# Reshaping a nanobody against a glutathione synthetase domain

The surface covered by this nanobody consists of a helical face, a neighboring strand and nearby loops, where aromatic and aliphatic side chains mix with charged groups and exposed backbone. It belongs to a bacterial protein containing a prokaryotic glutathione synthetase ATP-binding domain.

Target sequence: MIQKYIPEIVEGDKRILLIDGVPMEGAIARIPAEGELRGNLAAGASAVAKSLTTQDKWICDQVGPRLKELGLSLVGLDVIGDYLTEVNVTSPTCFREYKSLCDIDVASDFLDCLETKLT

Starting nanobody: EVQLVESGGGVVQPGGSLRLSCAASGFTRPLDVMYWYRQAAGIERELIASIYSTGGTRDVDSVKGRFTISRDNSENTMYLQMNSLRAEDTGLYYCAALMLSAERGIEKYWGQGTLVTVSS

Co-folded model of the target and the binder:
């Protein structure tokens, strides 16, 4: 049986973390394991650092101000191609990947954001 | 009660046009992102177009130039104008949406689908 491919999924889906509506300066692409259609690190997907594209930044601009307005201080966006497909607020992942692949300490930046809001 | 209800599907010949609507009811403010998805028989549901409450839009290459997504916040309705229809556009067309809420977090909504059949 031949399954229909969505071409952009071969680049993997990307996680973009935003703190207070502002994206980190990078994305983590999760490349699906052979035969899988979605990236899942627990299912053998690999992680790759990517720069934010113009389209990624545009997506963040569409939702970031609203995320800040609502007080959603740490949010993960999942992007396939040029399309926002998921928004995660309860359990955003990829902190280790951001540290190891992008040299970005998301946990520290998040704590700094929270401390700023308390003052 | 909140819901999304699609309408406007039907049977059309190749080269024809249809206008789909997605009425959003029960929401107290504009939905943050709205989407059109489609699903052909035996194939996974695919995203074909999105529109943000800011008015920004994106669509996939296979429909670019033929389909136009729009929304009317005063009527709380999203539209898909489909022109130059082809047999491969046949499928169920679903409305979907995301709403961001400080109280409930992220909520996703789906409509029931409206059938588009392109055949001679």
């Amino acid at each position: 049986m031949i399954q229909k491919y969505i071409p952009e999924i071969v680049e993997g889906d990307k996680r973009i973390l935003l703190i207070d509506g502002v994206p980190m300066e990078g994305a983590i692409a999760r490349i699906p394991a052979e035969g899988e259609l979605r990236g899942n690190l627990a299912a053998g997907a690999s992680a790759v650092a990517k720069s934010l594209t113009t389209q990624d930044k545009w997506i963040c601009d569409q939702v970031g101000p609203r995320l800040k307005e609502l007080g959603l201080s740490l949010v993960g966006l999942d992007v396939i191609g040029d399309y926002l497909t998921e928004v995660n607020v309860t359990s955003p992942t990829c902190f280790r990947e951001y540290k190891s692949l992008c040299d970005i300490d998301v946990a520290s930046d998040f704590l700094d954001c929270l401390e700023t809001k308390l003052t | 009660e909140v819901q999304l209800v699609e309408s406007g599907g039907g049977v059309v010949q190749p080269g024809g046009s249809l206008r789909l609507s997605c009425a959003a009811s029960g929401f107290t403010r504009p939905l943050d992102v709205m989407y059109w998805y489609r699903q052909a028989a035996g194939i996974e549901r695919e995203l074909i177009a999105s529109i943000y409450s800011t008015g920004g839009t994106r669509d996939v290459d296979s429909v670019k130039g033929r389909f136009t997504i729009s929304r009317d916040n005063s009527e709380n309705t999203m539209y898909l104008q489909m022109n130059s229809l082809r047999a491969e556009d046949t499928g169920l067309y679903y409305c979907a949406a995301l709403m961001l809420s400080a109280e409930r977090g992220i909520e996703k909504y789906w409509g029931q689908g409206t059938l588009v059949t392109v055949s001679s």

Numbering runs sequentially along each chain and follows no antibody scheme. None of these nanobodies has been made or assayed, so every structure and outcome is a prediction.

At the start, the binder's CDR1 loop meets target Arg66 and Leu84, while CDR2 covers target Trp58, Gln62 and Val63. CDR2 and the framework hold target Tyr83, and CDR3 reaches from the helix to the strand. Each mutant alters the incumbent, meaning the best binder so far.

## 1. A102S

Ala102 in CDR3 rests against target Leu70. The mutant ranks about the same, and the incumbent stays. Serine only grazes target Leu70 and Leu72, while binder Leu100 gains contact with target Val87. The site appears to tolerate a small polar group.

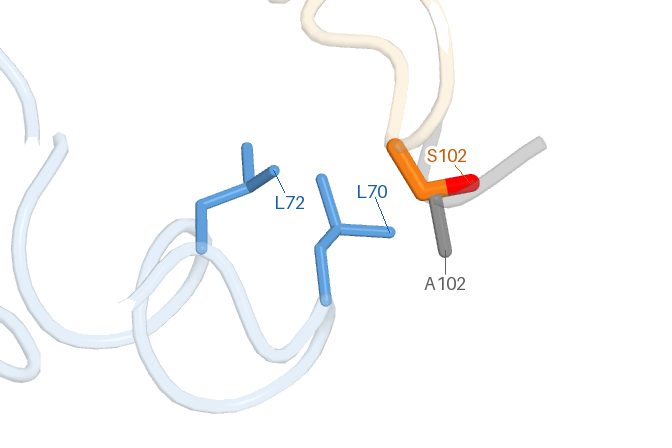
A102S near target Leu70 and Leu72, with the old side chain gray, the new one orange and target residues blue. Only one of the repeated predictions is pictured each time, with dashes for its possible hydrogen bonds; a bond that most other predictions lack is treated as absent in the text.

## 2. I106W

Ile106 in CDR3 lies against target Val87 and Val89. With tryptophan, the prediction is essentially unchanged, so isoleucine remains. Trp106 contacts target Glu86 and Val87 and hydrogen-bonds to the latter's backbone, but gives up Val89. The gains and losses may cancel.

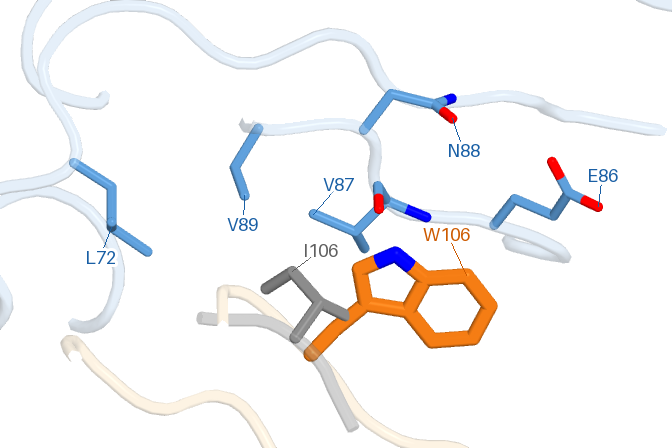
I106W beside target Glu86, Val87 and Val89.

## 3. A102F

Phenylalanine replaces the alanine touching target Leu70. This mutant ranks worse and is dropped. The model cannot place it reliably, so the cause is uncertain, though a rigid ring may fit poorly at this end of the helix.

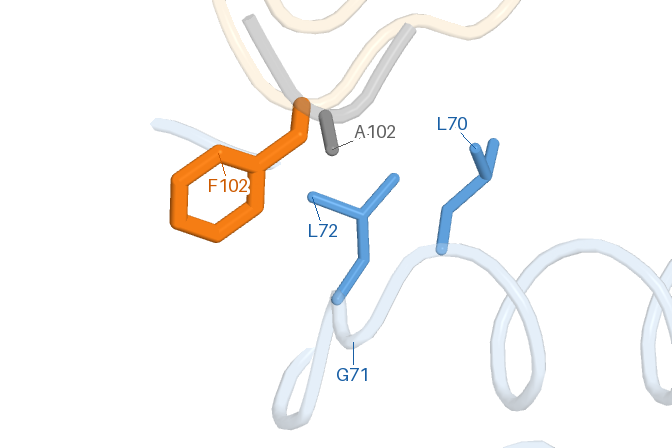
A102F near target Leu70, Gly71 and Leu72.

## 4. R29S + T57A + A102R

In the binder, Arg29 of CDR1 sits close to target Arg66, Thr57 of CDR2 brushes target Trp58, and Ala102 touches target Leu70. The combination comes out ahead in the prediction and becomes the incumbent.

Ser29 and Ala57 make only glancing contacts, while Arg102 hydrogen-bonds to the backbone of target Leu70. Binder Asp32 and Leu100 gain packing against target Arg66 and Val87, respectively, and binder Arg58 loses target Tyr83. Relief of repulsion between Arg29 and target Arg66 is a plausible reason, but no mutation is isolated here.

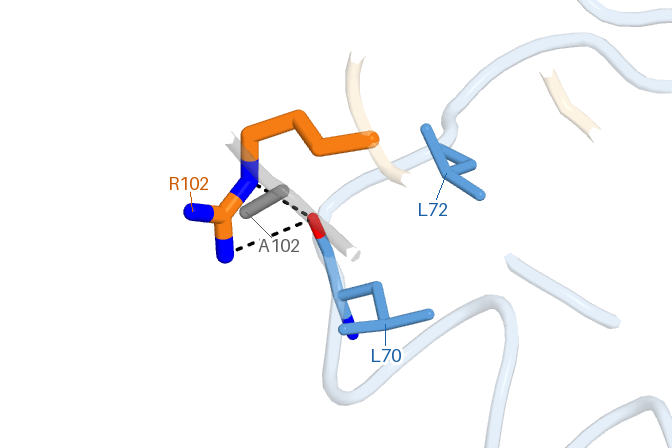
A102R beside target Leu70 and Leu72.

## 5. Y52Q + T54S + S101W

In CDR2, Tyr52 covers target Trp58, Gln62 and Val63, and Thr54 packs against and hydrogen-bonds to the same glutamine. Ser101 in CDR3 skims target Leu72. The calculation strongly disfavors this mutant, which is set aside without a dependable pose. Losing the aromatic ring may strip packing from the helix, although either other mutation could contribute.

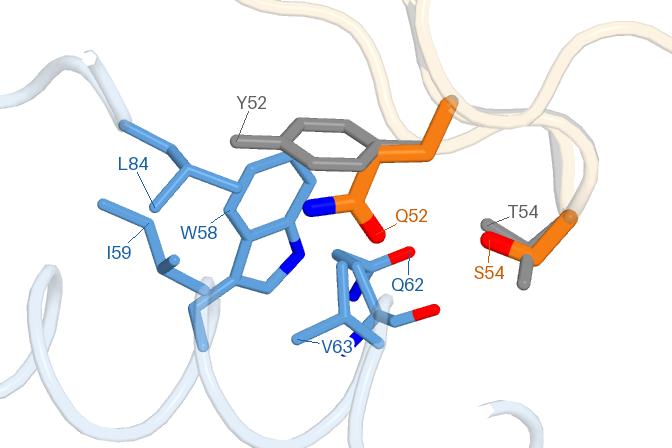
Y52Q + T54S, laid onto the earlier design's pose, with target Trp58, Gln62 and Val63.

## 6. Y52E + R104Y + G105Q

Binder Tyr52, seated on the target helix, changes along with CDR3 residues Arg104 and Gly105, which scarcely reach target Val89. By the model, the mutant is far less likely to bind, and the incumbent stands. Its contacts cannot be assigned with confidence. Glutamate would bring charge into a largely nonpolar patch, and replacing glycine could also restrict the loop.

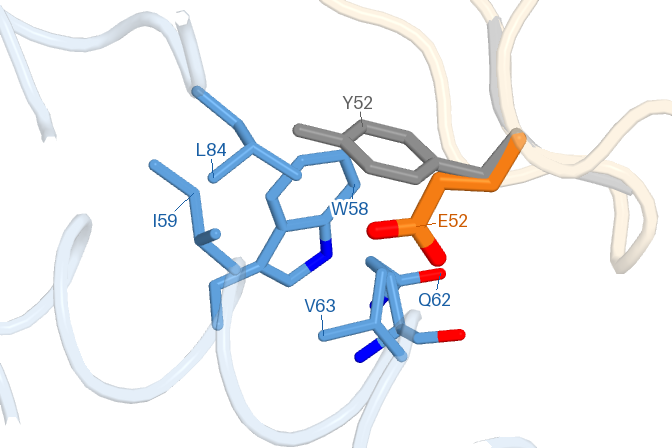
Y52E, superimposed on the earlier design's pose, with target Trp58, Gln62, Val63 and Leu84.

## 7. A57T + L98I + M99F

Binder Ala57 lightly touches target Trp58, while Leu98 and Met99 in CDR3 have no steady target contact. The mutant ranks better, and all three mutations are carried forward.

Ile98 now packs against target Val87, which binder Leu100 releases while gaining a backbone hydrogen bond to target Arg66. Binder Arg58 regains target Tyr83, and binder Ile106 adds target Asn88. The restored Thr57 remains peripheral, and Phe99 makes no lasting contact. Isoleucine's branching may suit the strand, but Phe99 could also help by shaping the loop.

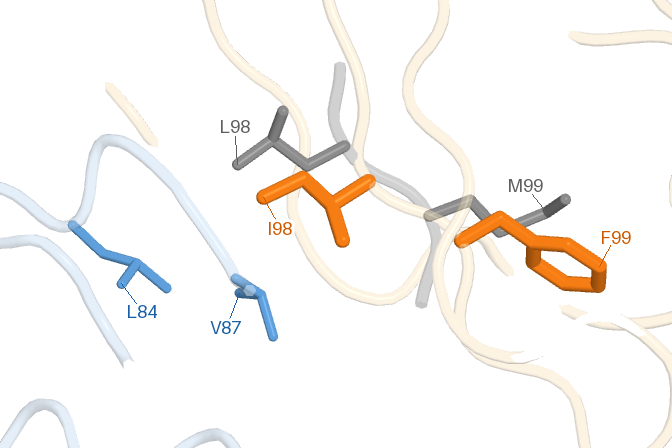
L98I + M99F with target Leu84 and Val87.

## 8. T54S + D59V + L100E

Binder Thr54 hydrogen-bonds to target Gln62, and Asp59 in CDR2 makes a backbone hydrogen bond to target Tyr83. Binder Leu100 lies against target Leu67, besides its backbone bond to target Arg66. This mutant comes out far behind in the prediction and is discarded. No trustworthy pose emerges. Placing a carboxylate against a leucine is a likely cost, inseparable here from the CDR2 mutations.

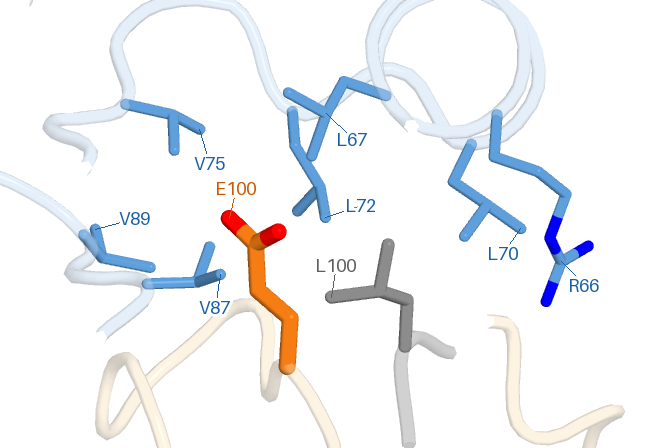
L100E, laid onto the earlier design's pose, near target Arg66, Leu67 and Val87.

## 9. R102A

Binder Arg102 packs against target Leu70 and hydrogen-bonds to the target backbone at Glu69 and Leu70. Returning to alanine leaves the ranking about level, so arginine stays. Ala102 retains only a faint touch on that leucine.

Arginine's hydrogen bonds evidently add little net benefit in this background, perhaps because water satisfies those backbone groups equally well. This hints that mutant 4 owes its gain to another mutation.

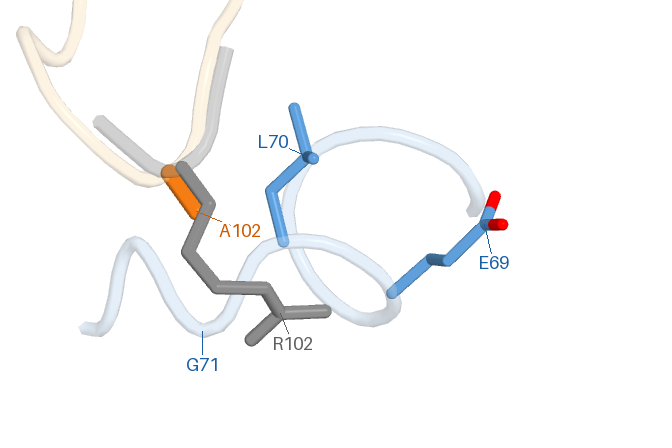
R102A beside target Glu69, Leu70 and Gly71.

## 10. I106A

Binder Ile106 now spans target Val87, Asn88 and Val89. Alanine is favored by the calculation, and this mutant becomes the incumbent.

Ala106 keeps only the Val87 contact. Binder Lys108 exchanges its salt bridge with target Glu86 for a hydrogen bond to the backbone of target Thr85. The smaller side chain may let CDR3 settle differently along the strand. The contacts alone do not explain the gain, and the neutral tryptophan mutant argues against a simple size rule.

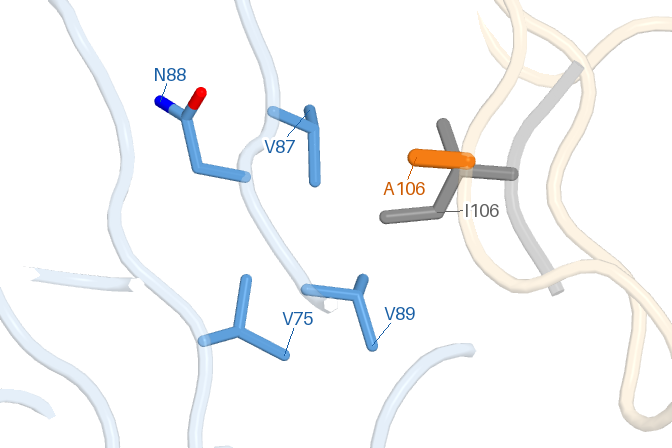
I106A with target Val87, Asn88 and Val89.

## 11. D32E + Y52S + D59N

Asp32 in CDR1 forms a salt bridge with target Arg66. Binder Tyr52 covers the helix and target Leu84, while the backbone of binder Asp59 bonds to target Tyr83. The mutant ranks far worse and is not kept. Its placement is uncertain. Glutamate preserves the charge and asparagine could preserve the backbone bond, making the missing ring the leading suspect.

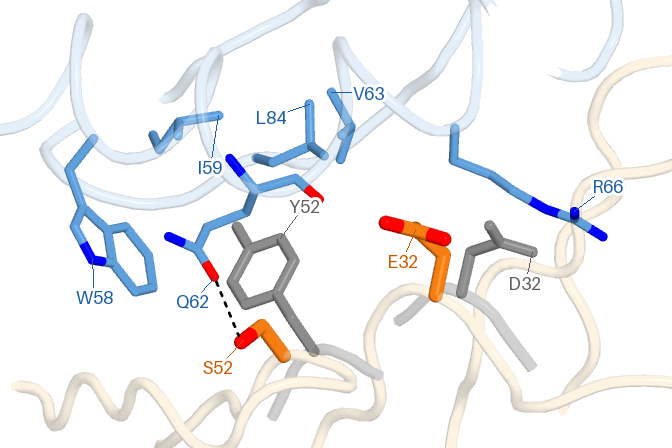
Y52S + D32E with target Trp58, Gln62, Val63, Arg66 and Leu84.

## 12. S50F + D59F + A106Y

In CDR2, Ser50 grazes target Tyr83 and Asp59 bonds to it through the backbone. Binder Ala106 touches target Val87. The model finds binding much less likely, and the incumbent holds.

Phe50 packs against target Tyr83 and Tyr106 against target Glu86 and Val87, but Phe59 has no steady contact. Binder Val60, Ile98 and Leu100 lose their packing on target Tyr83, Val87 and Leu67, respectively. Together, the added rings seem to displace an established fit.

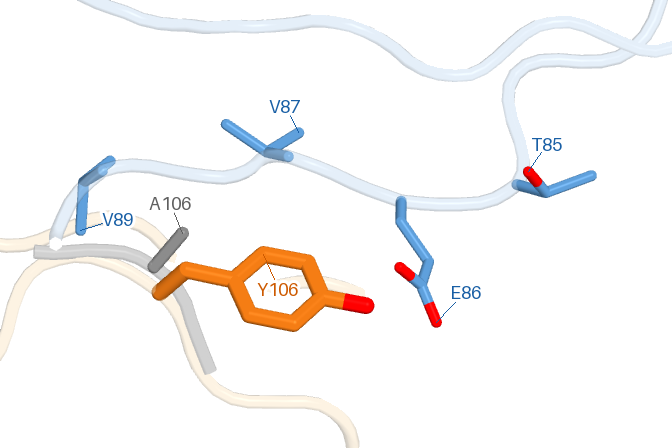
A106Y beside target Thr85, Glu86, Val87 and Val89.

## 13. Y52F

This mutation removes the hydroxyl from binder Tyr52, which contacts target Trp58, Gln62, Val63 and Leu84. The calculation shows no clear preference, and tyrosine is retained. Phe52 touches the same residues, suggesting that the ring does the work. That reading fits the poor rankings of the combinations carrying glutamine, glutamate or serine here.

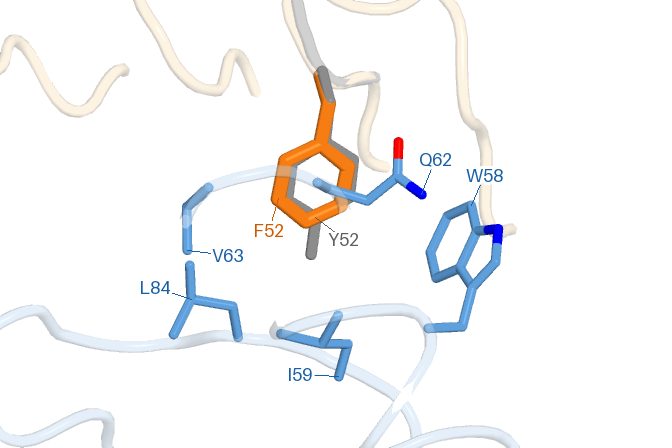
Y52F among target Trp58, Gln62, Val63 and Leu84.

## 14. D32Y + D59Y + S101R

Binder Asp32 pairs with target Arg66, binder Asp59 bonds to target Tyr83, and binder Ser101 brushes target Leu70 and Leu72. The prediction puts this mutant far behind, so it is dropped.

Tyr32 packs against target Gln62, Val63 and Arg66 and hydrogen-bonds to the backbone of the first two. However, the salt bridge disappears, as does a hydrogen bond that the incumbent's Ser29 makes to target Arg66. Tyr59 loses the backbone bond, and Arg101 stays marginal. The new contacts probably fail to repay these polar losses.

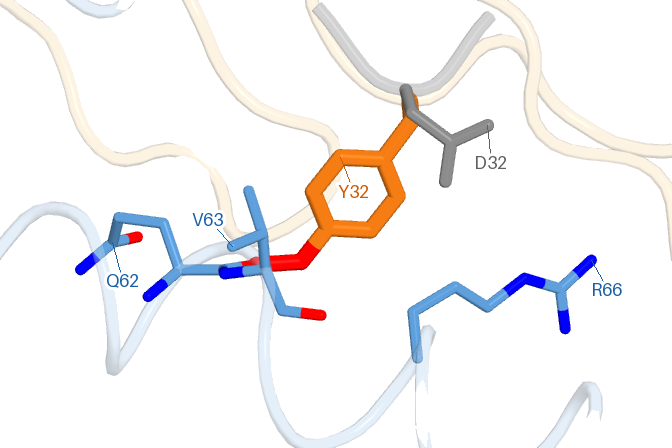
D32Y with target Gln62, Val63 and Arg66.

## 15. T54L + I98L + A106F

Binder Thr54 hydrogen-bonds to target Gln62, while binder Ile98 and Ala106 both touch target Val87. This combination is heavily disfavored by the calculation and goes no further.

Leu54 touches the glutamine without a hydrogen bond, Leu98 only skims target Leu84 and Val87, and Phe106 contacts target Glu86 and Val87. Contacts appear elsewhere, including a backbone bond from binder Gly56 to target Gln62. Yet binder Tyr52, Val60 and Leu100 lose packing on target Leu84, Tyr83 and Leu67, respectively, suggesting a costly shift across the interface.

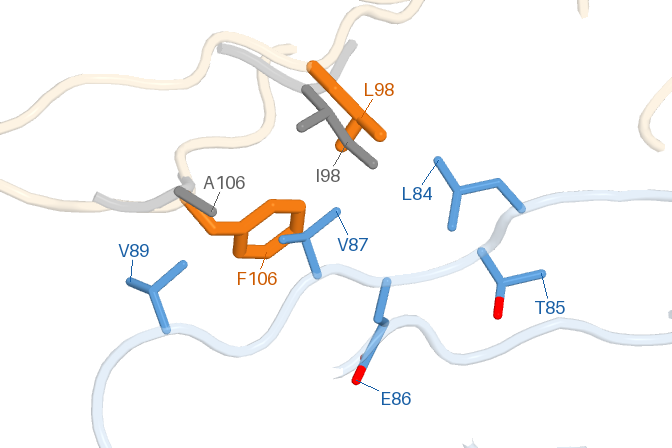
A106F + I98L near target Leu84, Glu86 and Val87.

## 16. T54G + I98R + S101V

Binder Thr54 engages target Gln62, binder Ile98 rests on target Val87, and binder Ser101 grazes target Leu70 and Leu72. The mutant ranks far worse, leaving the incumbent in place. The model offers no reliable arrangement. A long, charged arginine may be ill suited to the valine's surroundings, and glycine removes threonine's hydrogen-bonding group.

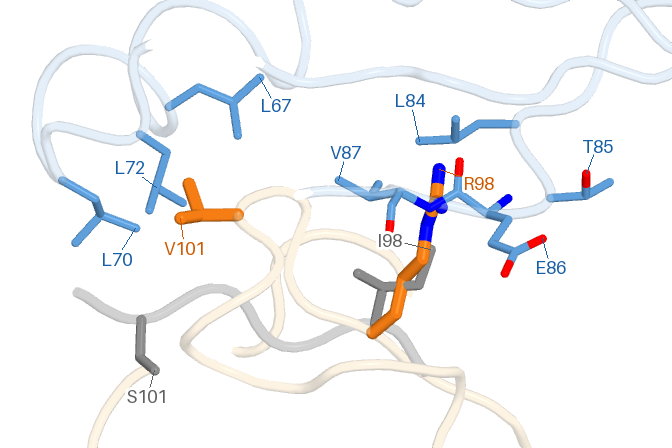
I98R + S101V, superimposed on the earlier design's pose, with target Leu70, Leu72 and Val87.

## The resulting design

The best design is mutant 10, which ranks far better than the start and has a confidently predicted interface. It carries R29S + L98I + M99F + A102R + I106A, with position 57 back at threonine.

Final sequence: EVQLVESGGGVVQPGGSLRLSCAASGFTSPLDVMYWYRQAAGIERELIASIYSTGGTRDVDSVKGRFTISRDNSENTMYLQMNSLRAEDTGLYYCAAIFLSRERGAEKYWGQGTLVTVSS

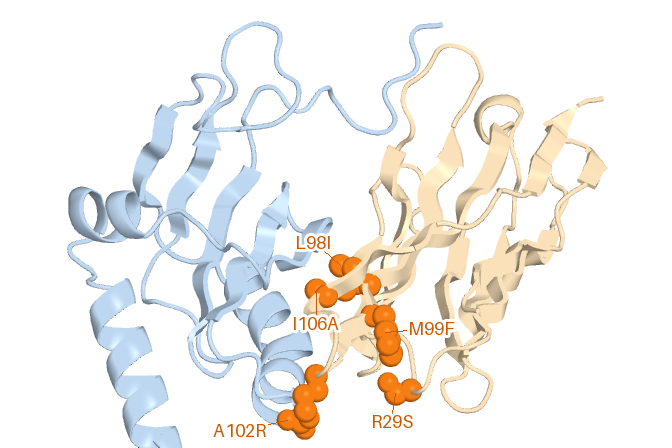
The final complex, with the target pale blue, the binder pale orange and side chains that differ from the start as orange spheres.

## What this target wants from a binder

Along the target helix, the predictions favor an aromatic ring at binder position 52, either tyrosine or phenylalanine, with Thr54 hydrogen-bonding to target Gln62. Near target Arg66, they favor acidic Asp32 and a small neutral residue at binder position 29. Target Tyr83 is held by binder Leu47, Arg58 and Val60 and by backbone bonds from positions 59 and 60, while binder Tyr35 bonds to the backbone of target Leu84.

In CDR3, the favored pattern is aliphatic: Leu100 against target Leu67, with Ile98 and a small Ala106 against target Val87. Binder position 102 accepts alanine, serine or arginine, but phenylalanine is disfavored.

The predictions also argue against removing the ring at binder position 52, placing charge at 98 or 100, and adding bulk that displaces existing contacts. Those cautions come from combined mutations, so they are less certain for any one position.